Interviewer: The target is a protein-tyrosine-phosphatase from Gammaproteobacteria.

Its sequence is: MFKRILFVCTGNICRSAMAEGMLRAQLDDSFEVASAGIGALIGHPADEHAREILAGQGIDIAAHRARQATTQVLRWADLVLCMEKHHVEEVHRIDPTSRGKTFLVGHWQDRYEVPDPYRQGREAFVQTLGELTDTLATWLPKLR

The starting minibinder is: GLPPVPEEQQQKLVSAIEALSPEEVLELARKVVEDGGMSEEVYEEIRSRFDPETQSIADLAEIVREILAYDYEAHMFLFLELSKAAAQ

Predicted structure:
């Protein structure tokens, strides 16, 4: 059964933390959704903007704590969805066996890369919300 | 060149195929082609190698495994469709 989905970005406090919460809210309990970073701010909560914006959508990510995309974390996943192409490259370097299950979150949108909103103010996170909404909508029919 | 799809992922695909009928698998593979996850050429190769009169679901699973061994996208997106079908 295809159940374990991992989002990857750099710090694991913005994009991947948001995507994790957003996708989890749209799937039933048979799915396990998680996230990690290739240069994680280990132990940090999601960015305040990310938490506030998702709370406005009824999505609570207050419990999120950043973690590193280790080989063990990557091997847990059935599908790895990365925000940028260089994240895909780093995931392949950390765990070469991930090549068959690692794709851009924007794969179906001509391999669109979701920009990093970190330190760019609340409006950048609003844009990230919209972009993740769009990219996840392309994945949901393939998952459900 | 690039390595093949890892063995454990290949085995998951084989198991997902063997849980369905050959007609269901080929129908889902056609859907993957239509969705852009597999090329028409790869689909036709699968079709041409499989003889439903003489071969079983296990034979189809091996044919698909061999053909998709280096096609990461087709492998994953077929596996996704097969997994959805098994859950219904």
């Amino acid at each position: 059964m295809f159940k374990r989905i991992l989002f990857v970005c750099t710090g694991n406090i913005c994009r991947s933390a948001m995507a994790e919460g957003m996708l989890r809210a749209q799937l039933d309990d048979s799915f396990e959704v998680a996230s990690a970073g290739i240069g994680a701010l280990i132990g940090h909560p999601a960015d305040e903007h990310a938490r506030e914006i998702l709370a406005g959508q009824g999505i609570d990510i207050a419990a999120h704590r950043a973690r590193q995309a280790t080989t063990q974390v990557l091997r847990w996943a059935d599908l790895v969805l990365c925000m940028e192409k260089h994240h895909v490259e780093e995931v392949h370097r950390i765990d070469p066996t991930s090549r068959g299950k690692t794709f851009l979150v924007g794969h179906w949108q001509d391999r669109y890369e979701v920009p990093d909103p970190y330190r760019q103010g609340r409006e950048a996170f609003v844009q990230t919300l919209g972009e993740l909404t769009d990219t996840l909508a392309t994945w949901l029919p393939k998952l459900r | 060149g690039l390595p093949p799809v890892p063995e454990e992922q290949q085995q998951k695909l084989v198991s997902a195929i063997e849980a369905l009928s050959p007609e269901e698998v080929l129908e889902l593979a056609r859907k993957v082609v239509e969705d852009g996850g597999m090329s028409e050429e790869v689909y036709e190769e699968i079709r041409s190698r499989f003889d439903p009169e003489t071969q079983s679901i296990a034979d189809l699973a091996e044919i698909v495994r061999e053909i998709l061994a280096y096609d990461y996208e087709a492998h994953m997106f077929l596996f996704l469709e097969l997994s959805k079908a098994a859950a219904q």

Designer: All structures and binding outcomes here are computed predictions, not measurements.

Interviewer: What does p.Phe79Met, in the binder's fifth helix, do?

Designer: It is predicted to be tolerated. Methionine rests against target Phe2 as the phenylalanine does, and binder Ser83 now meets that ring too. With no clear gain, the starting design remains the running best.

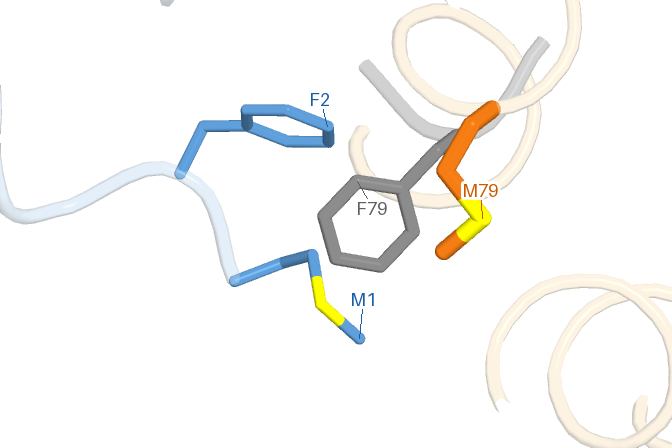
Mutation p.Phe79Met beside target Met1 and Phe2, with the old side chain gray, the new one orange and target residues blue. Here and below, any dashes link polar atoms that lie close in one sampled model; only those that persist from model to model count as bonds in the text.

Interviewer: And p.Tyr72Trp, in the same helix?

Designer: That design is predicted to bind far worse. The tyrosine lies against target Arg99 and Gly100, whereas the tryptophan version cannot be placed reliably on the target. The larger ring may fit poorly so near the target's backbone.

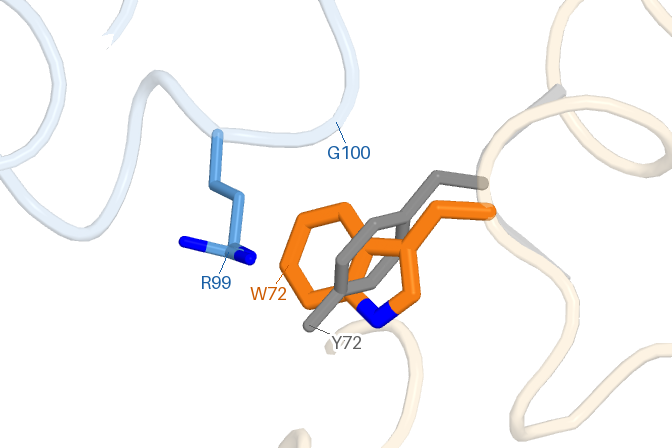
Mutation p.Tyr72Trp with target Arg99 and Gly100.

Interviewer: How does p.Phe79Val fare?

Designer: Predicted binding is about the same, so the running best stands. Even the small valine reaches target Phe2, suggesting that this contact needs no aromatic ring from the binder.

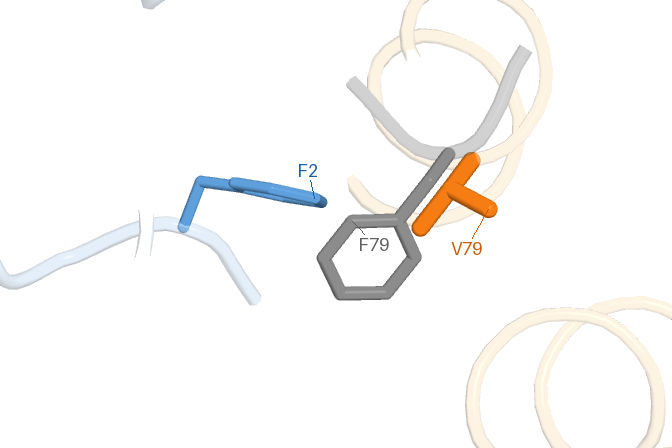
Mutation p.Phe79Val beside target Phe2.

Interviewer: What about p.Asp35Asn/p.Met76Leu/p.Phe79Met, spanning the second and fifth helices?

Designer: The combination is predicted to be damaging, and its binding arrangement is uncertain. Beforehand, binder Asp35 only grazes target Trp108, while binder Met76 nestles among target Phe2, Leu79, Lys101 and Phe103. Since p.Phe79Met is tolerated alone, a poorly fitting branched leucine is plausible, but the mutations' effects cannot be separated.

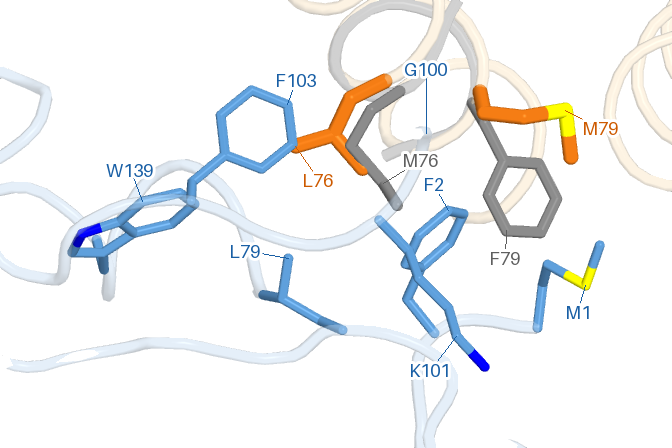
Mutations p.Met76Leu/p.Phe79Met with target residues including Phe2, Leu79, Lys101 and Phe103.

Interviewer: What happens with p.Lys84Phe, late in the fifth helix?

Designer: It is predicted to be severely damaging. The lysine hydrogen-bonds to the backbone of target Pro141 and lies along target Lys142 and Arg144. A phenylalanine side chain cannot donate that bond, which may be why no dependable complex emerges.

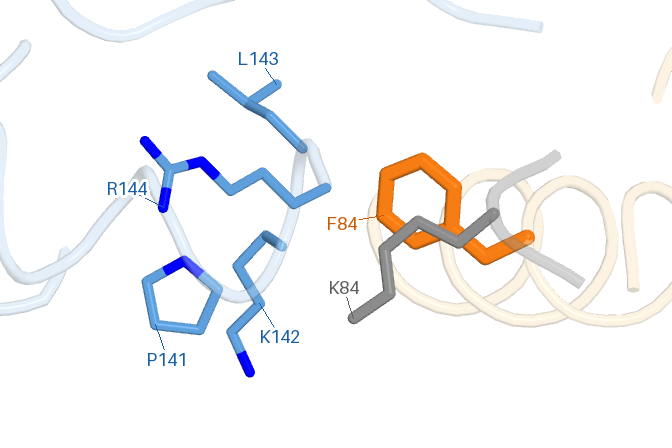
Mutation p.Lys84Phe with target Pro141, Lys142, Leu143 and Arg144.

Interviewer: And p.Pro3Glu, in the binder's opening loop?

Designer: This is predicted to be tolerated, though it is not kept. The proline leans on target Arg99, while glutamate only brushes it. Despite their opposite charges, no salt bridge appears, and the proline's contact seems dispensable.

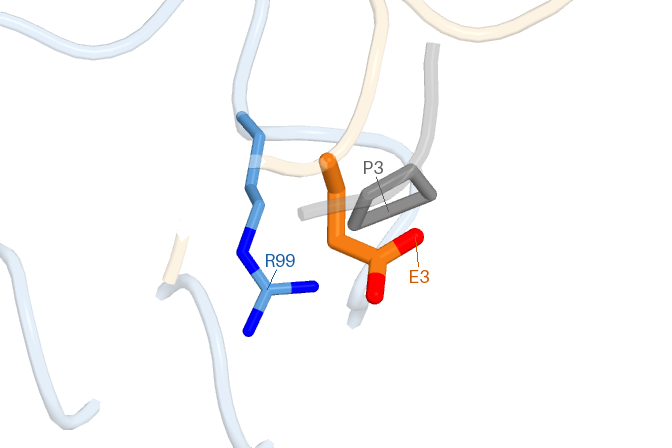
Mutation p.Pro3Glu beside target Arg99.

Interviewer: What does p.Met76Trp do in the fifth helix?

Designer: The design is predicted to bind worse. Flexible methionine fits among target Phe2, Leu79, Lys101 and Phe103, but with tryptophan the binder's placement becomes uncertain. I infer that the rigid double ring is too bulky for this pocket.

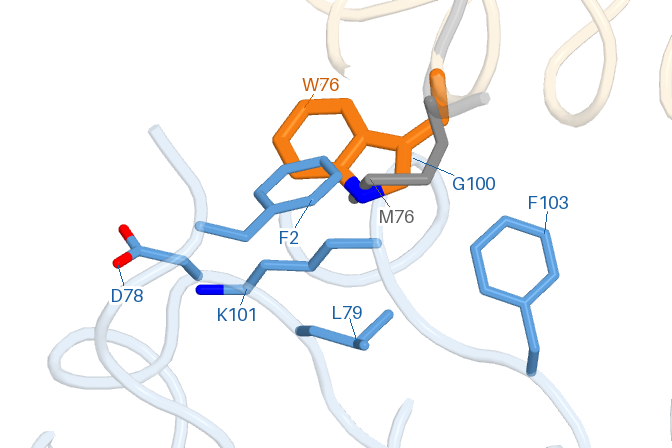
Mutation p.Met76Trp with target residues including Phe2, Leu79, Lys101 and Phe103.

Interviewer: How about p.Gln9Arg, in the first helix?

Designer: It is predicted to be advantageous, and this design becomes the running best. Glutamine hydrogen-bonds to the backbone of target Thr97 and touches target Gly100. Arginine, longer and richer in donors, bonds to the backbones of target Thr97 and Arg99 and lies against target Lys101. That apparently outweighs the nearby positive charge of Lys101 and a lost contact between binder Ala87 and target Met1.

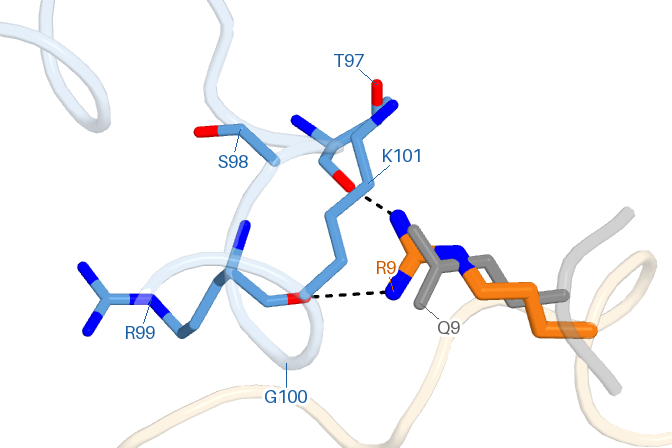
Mutation p.Gln9Arg with the target stretch from Thr97 to Lys101.

Interviewer: What follows from p.Leu2Glu, in the opening loop?

Designer: Binding is predicted to be far worse. In the running best, the leucine rests on target Arg99. Glutamate forms a salt bridge there instead, while binder Arg9 moves off target Lys101. The charge pair may not repay the loss of nonpolar contact, though the contacts hardly explain so large a drop.

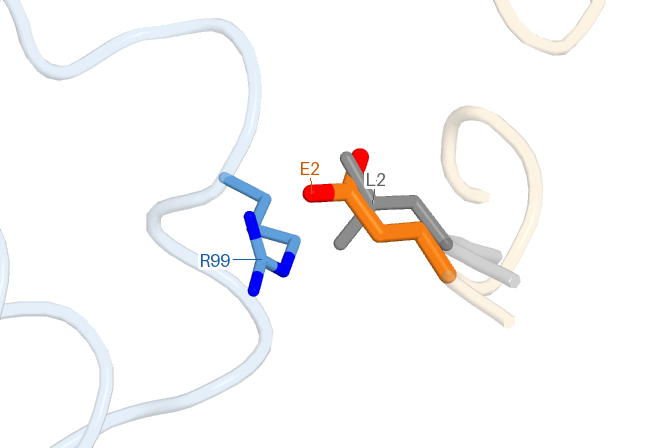
Mutation p.Leu2Glu beside target Arg99.

Interviewer: And p.Met76Phe, in the fifth helix?

Designer: This design is predicted to bind better and takes over as the running best. With binder Arg9 present, the methionine touches target Phe2, Lys101 and Phe103; phenylalanine keeps these and reaches target Leu79 too. Binder Leu80 also meets target Lys142, although binder Arg9 and Glu73 lose their packing against target Lys101 and His107, respectively. A single ring seems to fill this largely hydrophobic pocket without tryptophan's excess bulk.

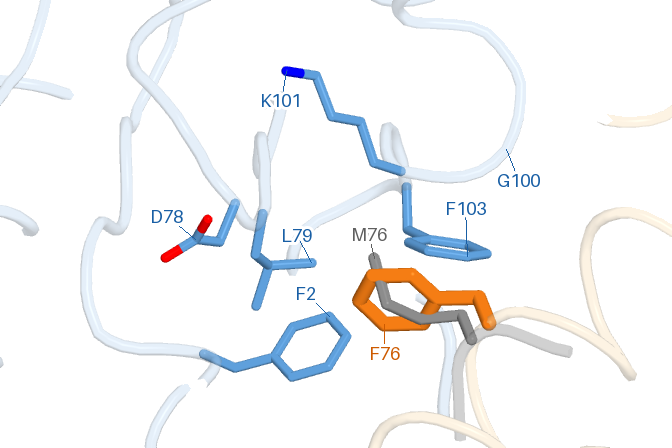
Mutation p.Met76Phe with target residues including Phe2, Leu79, Lys101 and Phe103.

Interviewer: What does p.Tyr72Trp do on this background?

Designer: It is predicted to be damaging. Tryptophan sits against target Arg99 and Gly100 just as tyrosine does, so the contacts do not explain the loss. Still, both backgrounds favor tyrosine, which stays.

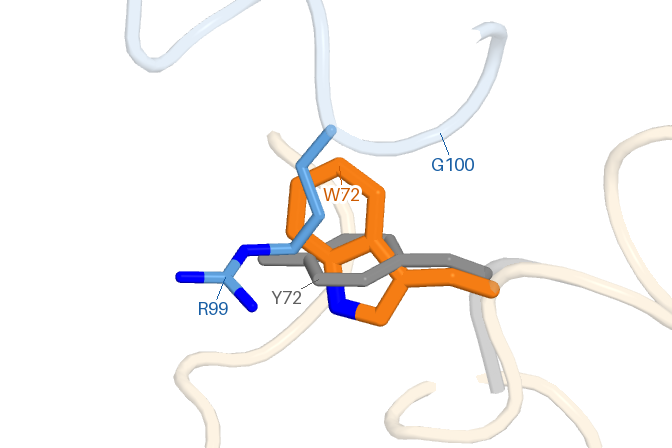
Mutation p.Tyr72Trp beside target Arg99 and Gly100.

Interviewer: How does p.Leu2Trp fare in the opening loop?

Designer: It is predicted to be tolerated, leaving the running best unchanged. Tryptophan preserves leucine's contact with target Arg99 and adds target His92, to no evident benefit. Given the glutamate result, hydrophobic character may matter more here than size.

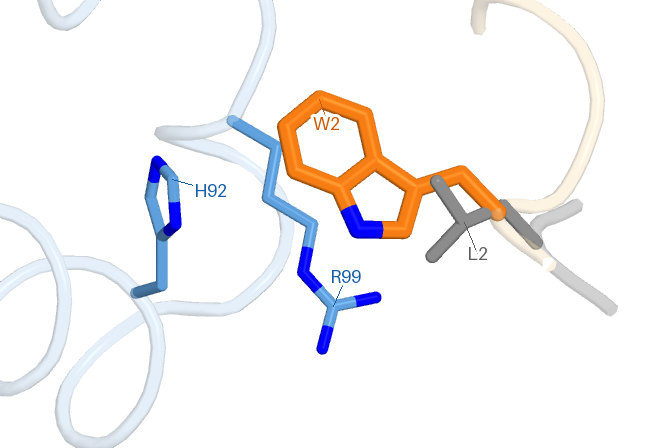
Mutation p.Leu2Trp with target His92 and Arg99.

Interviewer: What about p.Arg9Tyr/p.Phe76Tyr/p.Phe79Glu, across the first and fifth helices?

Designer: That design is predicted to bind worse. Binder Tyr9 keeps the backbone bond to target Thr97 and touches target Gly100, but loses the bond to target Arg99. Binder Tyr76 retains the pocket contacts and adds a hydrogen bond to the backbone of target Asp78, while binder Glu79 still meets target Phe2. Putting polar groups against a greasy surface may be costly, but no single mutation can be blamed.

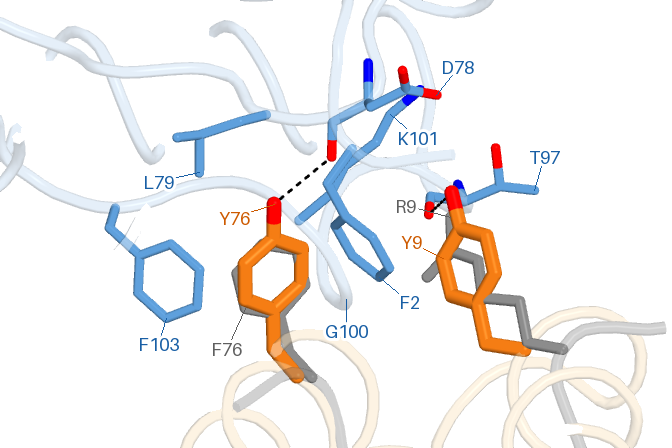
Mutations p.Arg9Tyr/p.Phe76Tyr with target residues including Phe2, Asp78, Thr97 and Gly100.

Interviewer: And p.Ala16Met/p.Ala19Lys/p.Phe79Met, in those same helices?

Designer: Together they are predicted to be advantageous, and all enter the running best. Neither alanine has a lasting contact with the target, nor does the new Lys19. Binder Met16 reaches target Met1, as does binder Lys12, and binder Met79 touches it while keeping the contact with target Phe2. Enclosing the target's nonpolar amino terminus plausibly helps, though the credit belongs to the set.

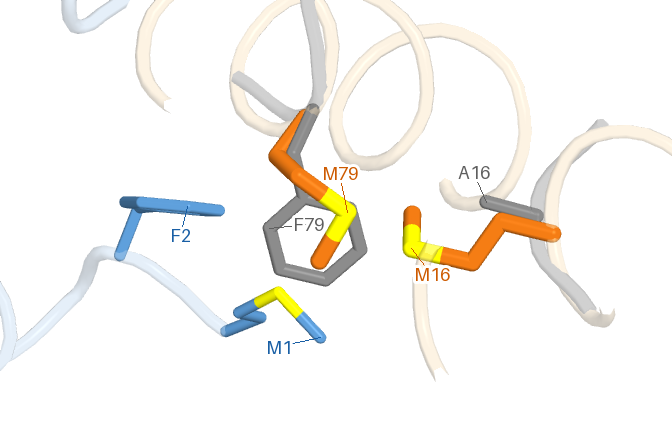
Mutations p.Ala16Met/p.Phe79Met with target Met1 and Phe2.

Interviewer: What does p.Lys84Phe do in this setting?

Designer: It is predicted to be highly damaging. Here the lysine hydrogen-bonds to the backbone of target Lys142 and touches target Arg144. Phenylalanine lies against target Lys142, Leu143 and Arg144 without that bond, suggesting that broader packing cannot replace the polar anchor.

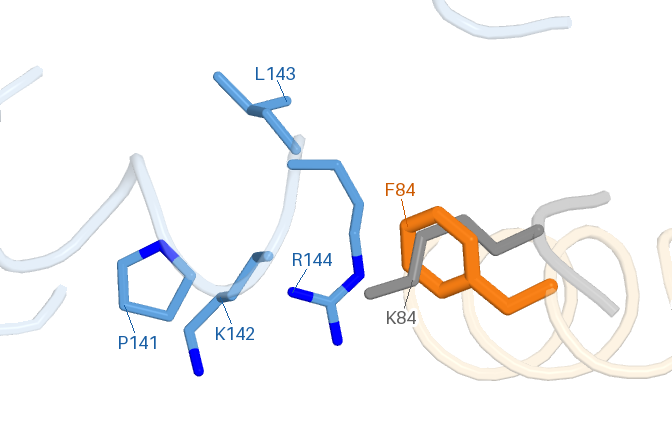
Mutation p.Lys84Phe with the target stretch from Pro141 to Arg144.

Interviewer: How about p.Met16Leu, in the first helix?

Designer: Predicted binding is essentially unchanged, and methionine stays. Leucine also contacts target Met1, although binder Lys84 slips away from target Arg144. Either nonpolar side chain seems adequate.

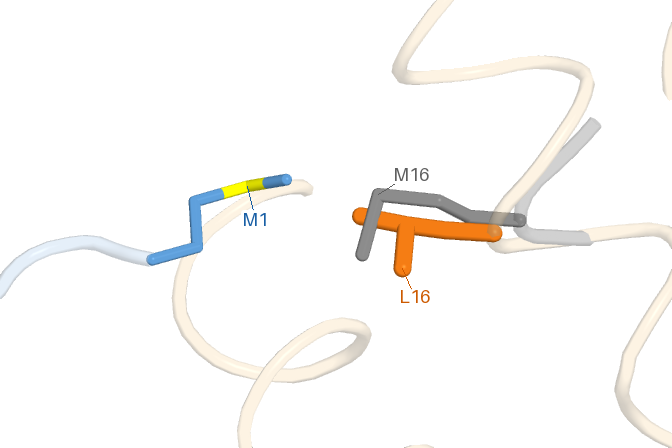
Mutation p.Met16Leu beside target Met1.

Interviewer: What comes of p.Asp35Met/p.Phe76Ala/p.Leu80Ile, in the second and fifth helices?

Designer: This design is predicted to bind far worse, with no trustworthy bound arrangement. In the running best, binder Asp35 skims target Trp108 and Lys142, binder Phe76 fills the pocket, and binder Leu80 touches target Phe2 and Lys142. Alanine would leave the pocket mostly empty, a likely cause, though the other mutations may contribute.

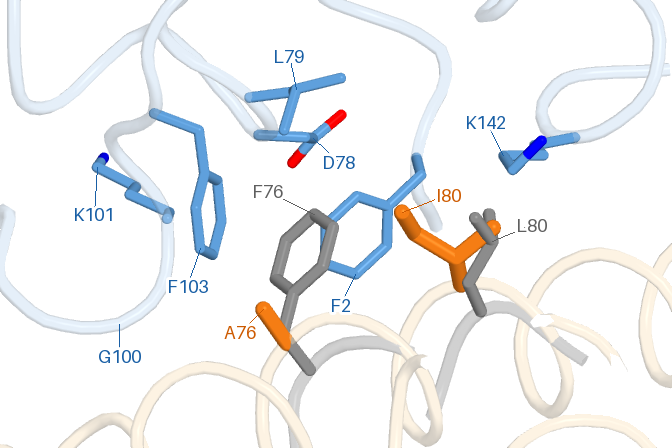
Mutations p.Phe76Ala/p.Leu80Ile with target residues including Phe2, Leu79, Phe103 and Lys142.

Interviewer: And p.Lys12Arg/p.Glu73Met/p.Ser83Ile, in the first and fifth helices?

Designer: The set is predicted to be severely damaging, and its contacts are too uncertain to describe. Beforehand, binder Lys12 touches target Met1, binder Ser83 touches target Met1 and Phe2, and binder Glu73 makes a hydrogen bond to target His107 and a salt bridge with target Arg111. Methionine forfeits that charge pairing, and the larger arginine and isoleucine might crowd the target's amino terminus. These possibilities cannot be told apart.

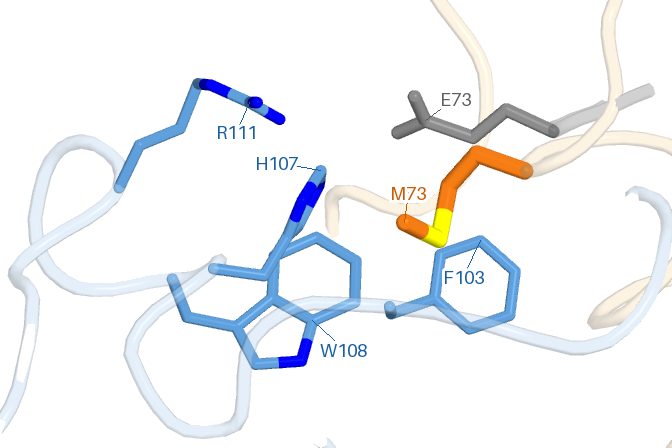
Mutation p.Glu73Met with target Phe103, His107, Trp108 and Arg111.

Interviewer: What does p.Arg9Phe do in the first helix?

Designer: The design is predicted to bind worse. In the running best, arginine hydrogen-bonds to the backbone of target Thr97; phenylalanine instead rests on target Gly100 and Lys101. Nearby contacts shift too, with binder Pro3 replacing Leu2 against target Arg99 and binder Lys12 leaving target Met1. Losing the hydrogen bond may unsettle this edge of the interface.

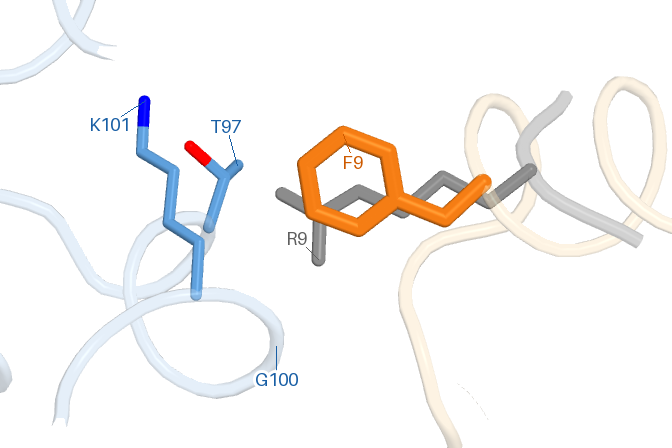
Mutation p.Arg9Phe with target Thr97, Gly100 and Lys101.

Interviewer: Which design is best overall?

Designer: The one carrying p.Gln9Arg/p.Ala16Met/p.Ala19Lys/p.Met76Phe/p.Phe79Met. It is predicted to bind far better than the starting design, and its interface is modelled with confidence.

Its sequence is: GLPPVPEERQQKLVSMIEKLSPEEVLELARKVVEDGGMSEEVYEEIRSRFDPETQSIADLAEIVREILAYDYEAHFFLMLELSKAAAQ

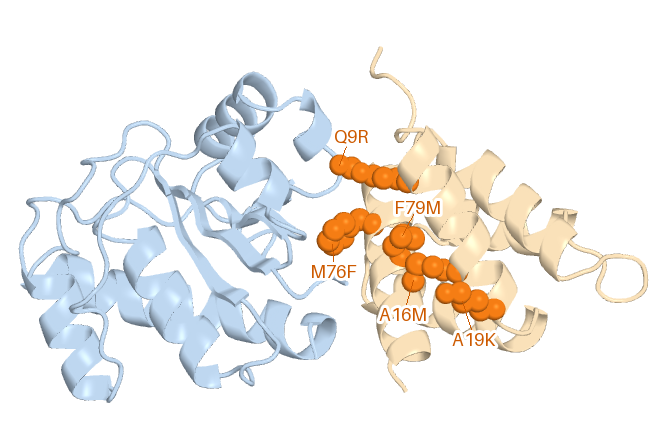
The whole final complex, with the target pale blue, the binder pale orange and side chains that differ from the start as orange spheres.

Interviewer: So what does this target want from a binder?

Designer: The predictions favor a hydrophobic face on the fifth helix. At its center, binder Phe76 sits among target Phe2, Leu79, Lys101 and Phe103. Binder Phe77 meets target Phe103, Trp108 and Trp139, and binder Leu80 meets target Phe2 and Lys142, though neither is varied alone. Nonpolar side chains at binder positions 16 and 79 cover the target's amino terminus, with some freedom of shape.

Around that face, they favor polar anchors: binder Arg9 and Lys84 donating hydrogen bonds to the target's backbone, and probably binder Glu73 pairing with target His107 and Arg111. Against target Arg99, they favor tyrosine at binder position 72 and a hydrophobic residue at position 2.

They argue against tryptophan at binder positions 72 and 76, phenylalanine at 9 and 84, glutamate at 2 and, less certainly, a small residue at 76. A new salt bridge or a wider contact does not by itself mean better predicted binding.